# Pairing a minibinder with a strand of a DUF5615 protein

An exposed β-strand offers backbone hydrogen bonds, but water can satisfy these too. A binder must pair with the strand while also accommodating its mixture of greasy, aromatic and charged neighbours. Here the strand belongs to a DUF5615 domain-containing protein from Acidobacteriota. All structures and binding effects described are computed, and none is measured.

Target sequence: MRVFLDACIDPRVSEAFSDHEVRTAVELGWQRLKDNALVALLQDQFDVLVTADQGFEHQQNLKTLRFGLLILHVQRNKVEFYRPLFGQMQAAVAQVKPGEVIHIYGTSGAPGIMRRA

Starting minibinder: QRLRIEIRREGDTVIIDARSADGKRRTVYVFDEHFGRRIEEIHRRLVRAFQLPPEERERVLRRLREAAQ

Backbone model:
Amino acid sequence: MRVFLDACIDPRVSEAFSDHEVRTAVELGWQRLKDNALVALLQDQFDVLVTADQGFEHQQNLKTLRFGLLILHVQRNKVEFYRPLFGQMQAAVAQVKPGEVIHIYGTSGAPGIMRRA
Amino acid sequence: QRLRIEIRREGDTVIIDARSADGKRRTVYVFDEHFGRRIEEIHRRLVRAFQLPPEERERVLRRLREAAQ
Repeated sequence: MRVFLDACIDPRVSEAFSDHEVRTAVELGWQRLKDNALVALLQDQFDVLVTADQGFEHQQNLKTLRFGLLILHVQRNKVEFYRPLFGQMQAAVAQVKPGEVIHIYGTSGAPGIMRRA
Repeated sequence: QRLRIEIRREGDTVIIDARSADGKRRTVYVFDEHFGRRIEEIHRRLVRAFQLPPEERERVLRRLREAAQ
């Protein structure tokens, strides 16, 4: 799969997709594109958009998309909050079809939360 | 035309797979074991994504609450 990581996601999340061709918005210089321009560029170059923008699903006509949409819900935009989800993210990328949306929610408790005095 | 909702558990993962009756739209929600705290959020998203009429909103909410038990 050709996977695009949106600018709102910690770029270290690319580690989840080592078996795929992964590009980030920052690496391509697309981080400042408006959504319509970004979508137009994605249509022929990528199979999956990975984003944390929870509103994207409602802002686009999903029937016209030639890529699938993966929306991640985590407490903070740091790779350690995404790492517990890497298995679910890998499975989602493998199955999502054009115009489909998969939401993945992180645990309510952050990884490694052990209170220290 | 009713929204098709399948809710299943796969280990510690809960999957809510929602499809429009015409098959043109699909939205999937994947959680670890704690989705019960998010039922109202998921319901709002489904209502908006599929433009559910009032009777469908109540049916879907009931299905979500049952699955969270």

The binder's third strand runs along target V101 to Y105, while its first helix faces target Q54, E57 and H58. Each trial makes replacements in the parent, the best design so far, and is compared with it.

## T27I/R45T

What happens when the binder's strand and helix each receive a branched side chain?

T27I/R45T is predicted to bind more weakly. Position 27 only grazes the target either way. T45 rests against target H58 but lacks the arginine's hydrogen bonds to target Q54 and Y105, and binder R25 loses its salt bridge to target E57. The lost polar contacts may explain the result, though neither replacement is tested alone.

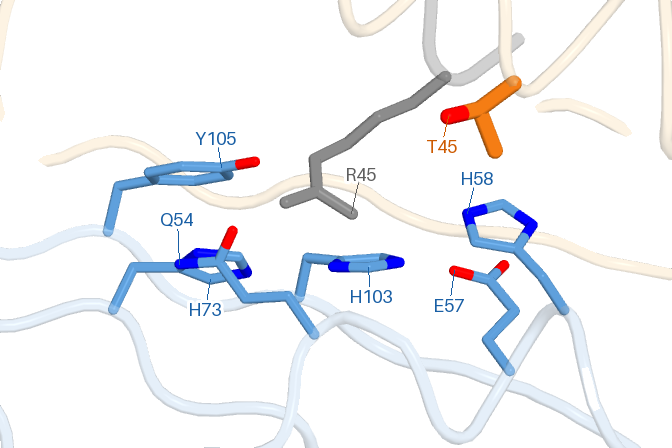
R45T near target Q54, H58 and Y105, with the old side chain gray, the new one orange and target residues blue. In every panel, a dashed line is a polar contact in that particular model; only those that persist from model to model count as bonds in the text.

## Y29F/A49S

What follows from removing a hydroxyl on the strand and adding one on the helix?

Y29F/A49S is predicted to be helpful and becomes the parent. F29 lies against target H103 and Y105 as tyrosine did, so this packing needs no hydroxyl. S49 brushes target E57 and now H58, while binder R25 loses its salt bridge. These contacts do not explain the gain.

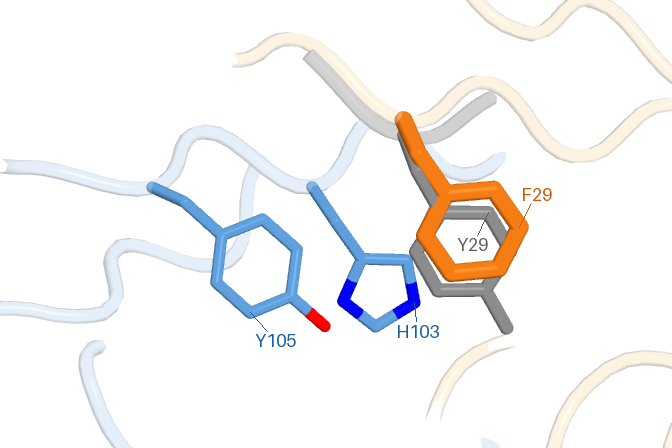
Y29F beside target H103 and Y105.

## V30I/R45F

How does the interface respond to more hydrophobic residues at 30 and 45?

Weaker binding is predicted for V30I/R45F. I30 keeps the backbone pairing and its contact with target I104, but trades target Q88 for I102. F45 packs against target Q54, H58 and H103, yet cannot make the parent arginine's hydrogen bond to the Q54 backbone or salt bridge to E57. Packing may be a poor substitute in this polar patch.

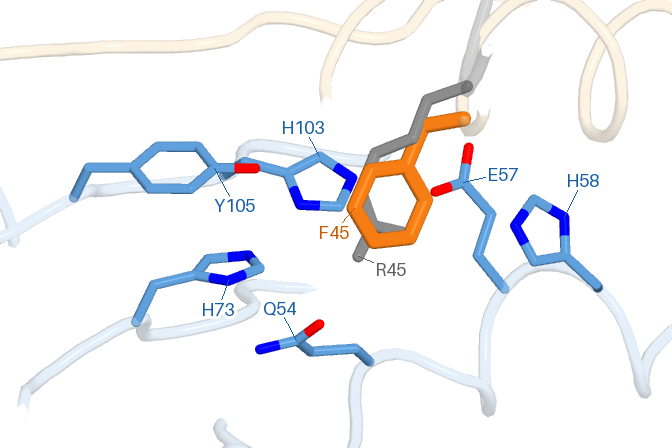
R45F among target Q54, E57, H58 and H103.

## V28Q/R37F

What comes of a polar residue in the strand and a ring in the loop?

V28Q/R37F is predicted to be very harmful. Q28 retains the backbone bonds to target V101 and H103, still meets I102, and adds a hydrogen bond to Q95. F37 merely skims target A110. The contacts show no obvious loss, but glutamine may suit the greasy I102 less well than valine, which also favors strands.

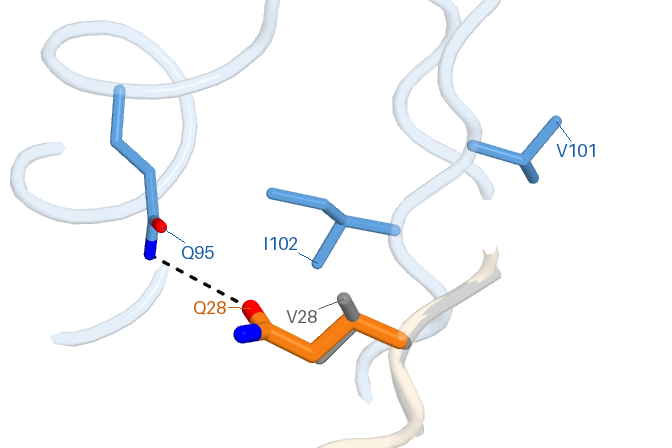
V28Q near target Q95, V101 and I102.

## F29S/R48S

What if two large side chains shrink to serine?

Binding is predicted to be much weaker with F29S/R48S, and the variant cannot be placed reliably on the target. In the parent, F29 covers target H103 and Y105, and R48 leans on target H58. Serine is probably too short for either job, although the two effects cannot be separated.

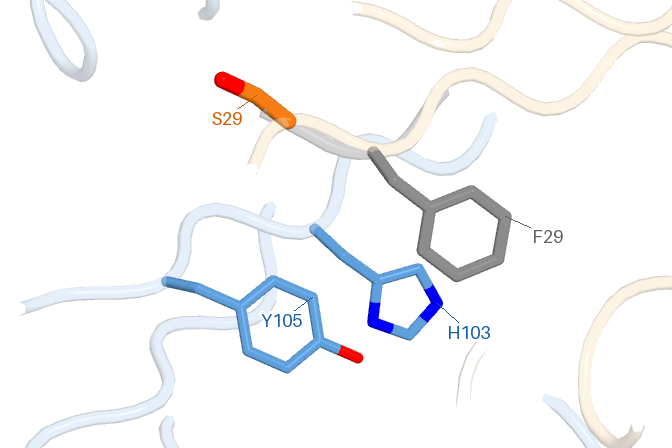
F29S beside target H103 and Y105, with the variant laid onto the earlier design's pose.

## R37T/E41D

What do shorter side chains do at loop position 37 and helix position 41?

R37T/E41D is predicted to be harmless, with no gain, so the parent stays. Neither residue at 37 has a lasting target contact. D41 gives up glutamate's packing against target Y105 but keeps the hydrogen bond, suggesting that a shorter acid can serve here.

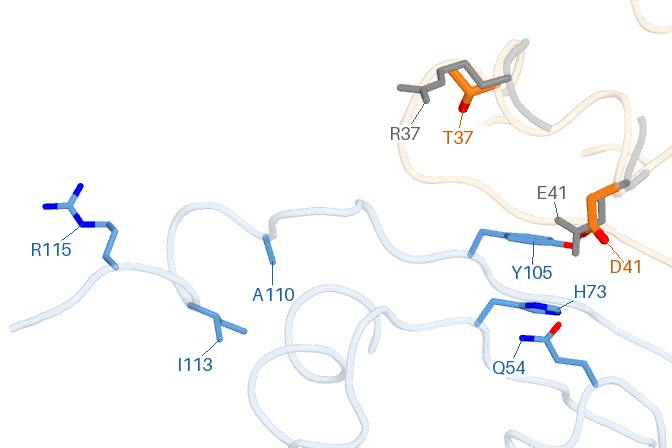
E41D and R37T with target Q54, H73, Y105 and A110.

## F29L/R38L

How do two leucines fare around target Y105?

The prediction for F29L/R38L is weaker binding, in a different pose. L29 touches target Y105 but no longer H103, and L38 meets target I113 where arginine lay against Y105. A flat ring at 29 may span the two target rings better, but the changed pose makes that uncertain.

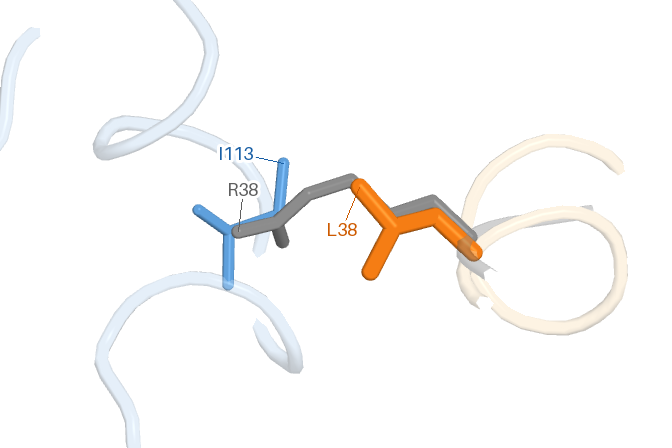
R38L near target I113, with the old binder laid onto the new pose.

## T27I/R38L

What is the effect of hydrophobic replacements at 27 and 38?

T27I/R38L is predicted to be harmful. I27 remains only loosely in touch with target E57, V101 and H103, and L38 packs against target Y105 as arginine does. With the contacts essentially unchanged, the cause is unclear.

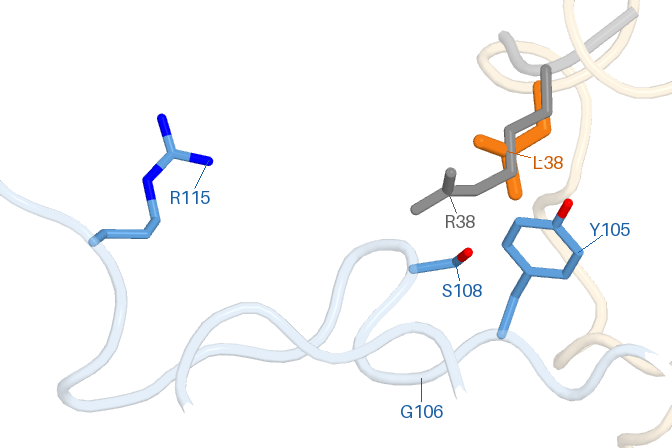
R38L near target Y105, G106 and S108.

## E33F/R37F

What happens when two charged loop residues become phenylalanine?

E33F/R37F is predicted to be neutral and is not carried forward. F33 only brushes target T107, against which glutamate packed, and F37 finds no stable partner. Tolerance of R37F here points to V28Q as the likelier cause of the earlier V28Q/R37F loss.

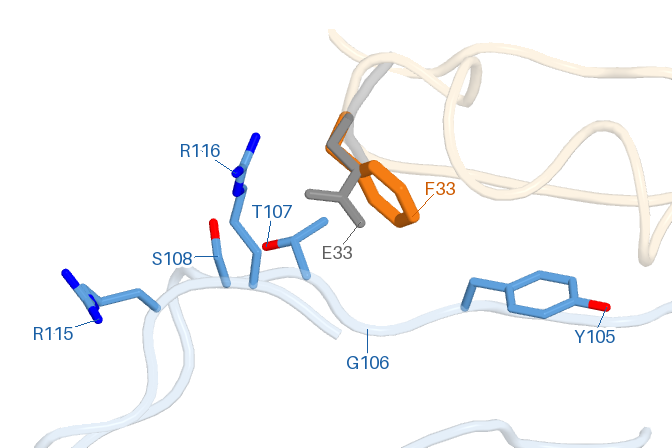
E33F near target T107 and S108.

## F31M/R38A

How does the binder respond when two neighbours of target Y105 are replaced?

Predicted binding is about the same with F31M/R38A, leaving the parent in place. M31 takes over phenylalanine's packing on target Y105, while A38 touches target P111 instead of Y105. A flexible hydrophobic chain appears adequate at 31.

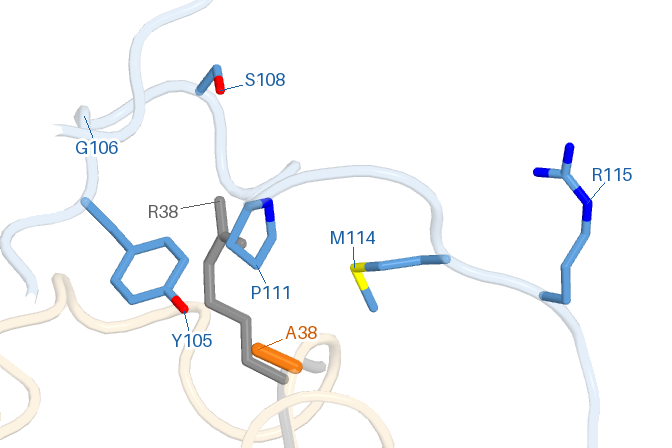
R38A near target Y105 and P111.

## R38A/E41D

What results from shortening both 38 and 41?

R38A/E41D is predicted to be harmless but no improvement, and the parent stands. A38 has no persistent target contact, while D41 again hydrogen-bonds to target Y105. The packing that binder R38 and E41 provide on that ring seems dispensable.

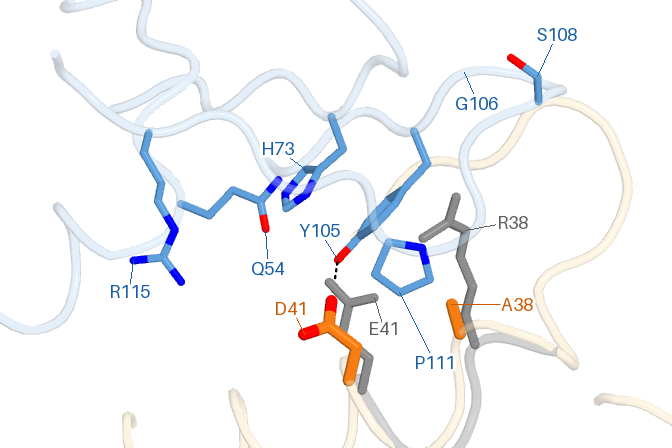
E41D and R38A around target Y105.

## H34D/R37P

What do aspartate and proline do in the loop before the helix?

H34D/R37P is predicted to bind more tightly and becomes the new parent. Neither position holds a steady contact with the target, before or after, so direct contacts offer no explanation. Proline restricts the backbone and might help preorganize the loop, but the gain belongs to the pair.

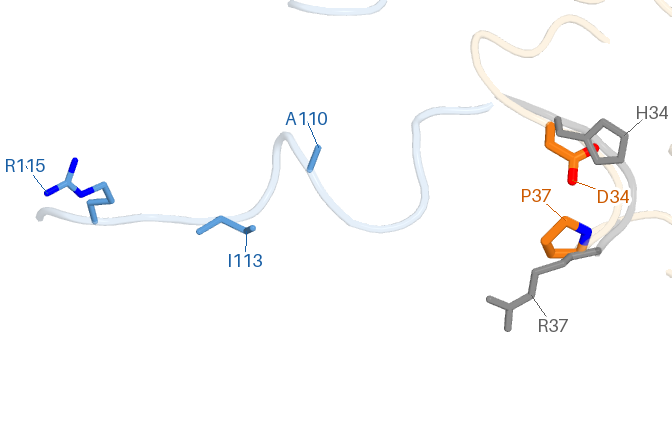
R37P and H34D with target A110, I113 and R115.

## T27Q/R38L

What follows when glutamine at 27 accompanies leucine at 38?

A large loss of binding is predicted for T27Q/R38L. Q27 gains hydrogen bonds to target E57 and H103 and packs against V101. L38 stays on target Y105, while binder E33 loses its packing on target T107. Every variant carrying R38L has fared worse, whereas those with R38A held level, which casts suspicion on leucine without isolating it.

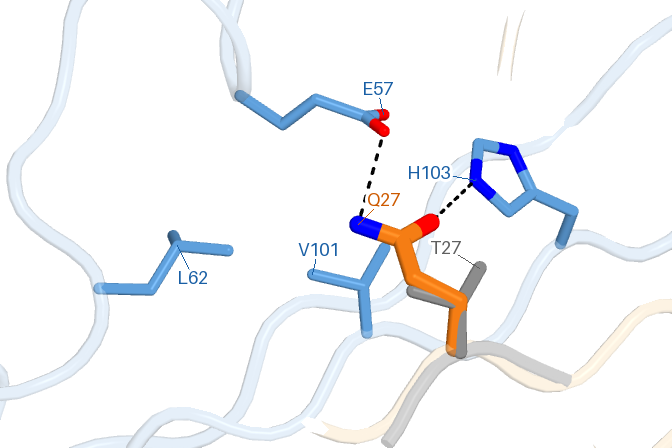
T27Q near target E57, V101 and H103.

## R26Q/F31M

What happens with glutamine and methionine at opposite ends of the pairing strand?

R26Q/F31M is predicted to be harmful. Q26 keeps the backbone bond to target V101 and packs on E100, but lacks the charge for arginine's salt bridge to E100. M31 still meets target Y105, and binder R38 gains a bond to the target G106 backbone. Since F31M was tolerated earlier, the lost salt bridge is the likelier cause.

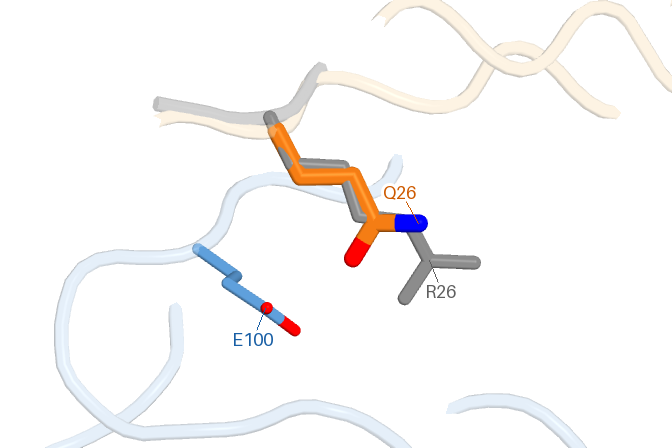
R26Q beside target E100.

## T27Q/F31S

How does the strand respond to polar replacements at 27 and 31?

T27Q/F31S is predicted to bind about as tightly as the parent, which is retained, but the pose shifts. Q27 assumes binder V28's role, pairing with target V101 and H103 and touching I102, and it also bonds to target Q95. Binder R25 replaces R26 at target E100, and S31 has no steady contact. The strand appears to slip by one residue, so this says little about serine in the original pose.

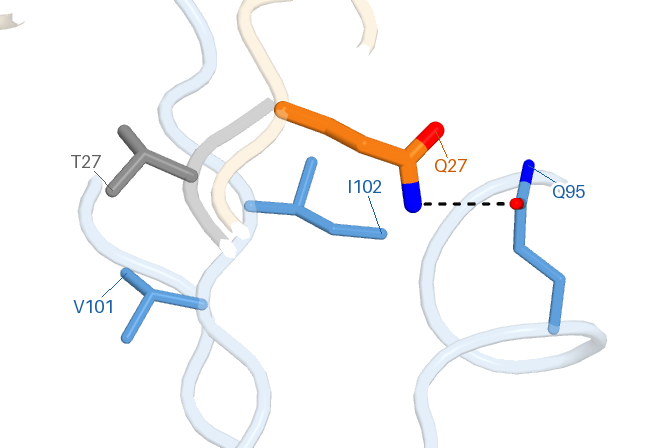
T27Q near target Q95, V101 and I102, with the old binder laid onto the new pose.

## F31Y/R45Y

What do tyrosines bring to positions 31 and 45?

Much weaker binding is predicted for F31Y/R45Y. Y31 preserves the packing on target Y105. Y45 hydrogen-bonds to target E57 and H103, but arginine's salt bridge to E57 and bonds to Q54 disappear, as does binder E41's hold on Y105. A neutral ring may be unable to sustain this polar network.

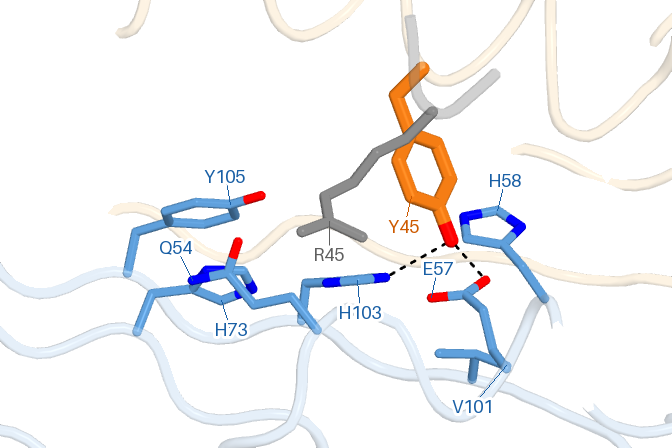
R45Y among target Q54, E57, H58 and H103.

## F31W/S49T

What is the effect of enlarging both 31 and 49?

F31W/S49T is predicted to be strongly harmful. W31 lies against target T107 rather than Y105, and T49 loses serine's faint contacts with target E57 and H58. Tryptophan may be too bulky for the place that phenylalanine or methionine fills, though T49 could contribute.

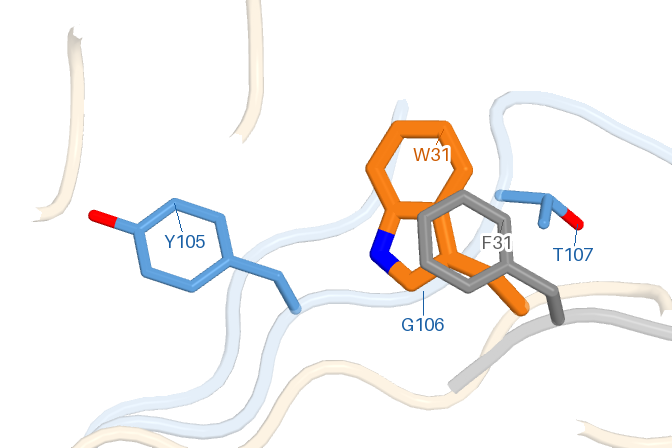
F31W near target Y105 and T107, with the old binder laid onto the new pose.

## R26Y/E33D

What comes of a ring at 26 and a shorter acid at 33?

With R26Y/E33D, the binder is predicted to bind far more weakly, in a shifted pose. Y26 moves onto target V101 and H103, leaving target E100 to binder R25. D33 exchanges contacts with target T107 and S108 for a salt bridge to target R116. Binder V28 loses its backbone pairing and its packing on target I102, a disruption that plausibly outweighs the new bonds.

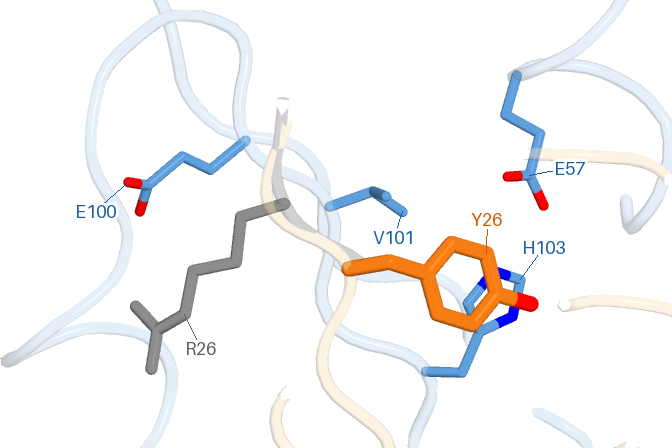
R26Y near target E100, V101 and H103.

## F31R/D32N

What happens when the end of the strand becomes more positive?

F31R/D32N is predicted to be harmful, and the pose moves. R31 leaves target Y105 and just grazes Q88 and T107, while N32 loses aspartate's slight contacts. Binder R26 abandons target E100 and V101 for a salt bridge to E57, with R25 taking over at E100. Losing the hydrophobic contact at 31 may loosen the strand's alignment.

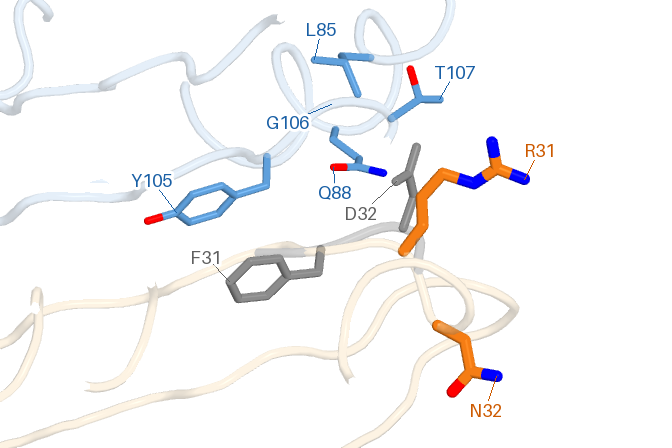
F31R and D32N near target Q88, Y105 and T107.

## The resulting design

The best design carries Y29F/H34D/R37P/A49S. It is predicted to bind far more tightly than the start, with a confidently modelled interface.

Final sequence: QRLRIEIRREGDTVIIDARSADGKRRTVFVFDEDFGPRIEEIHRRLVRSFQLPPEERERVLRRLREAAQ

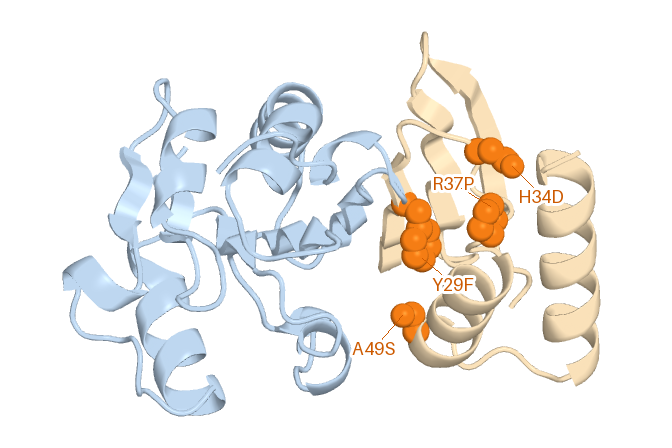
The final complex, with the target pale blue, the binder pale orange and side chains that differ from the start as orange spheres.

## What this target wants

The predictions favor a strand whose backbone pairs with target V101, H103 and Y105 through binder positions 26, 28 and 30. They favor arginine at 26 for target E100, and valines at 28 and 30 against target I102 and I104. Around target H103 and Y105, they favor phenylalanine at 29, phenylalanine or methionine at 31, and either acid at 41. On the helix, arginine at 45 suits target Q54 and E57, while R48 rests on target H58.

The loop allows more variety, with D34 and P37 together predicted to help without steady target contact. The predictions argue against neutral residues at 26 or 45, glutamine at 28, serine or leucine at 29, tryptophan or arginine at 31, and leucine at 38. Because every replacement was tested with a partner, these preferences remain inferences.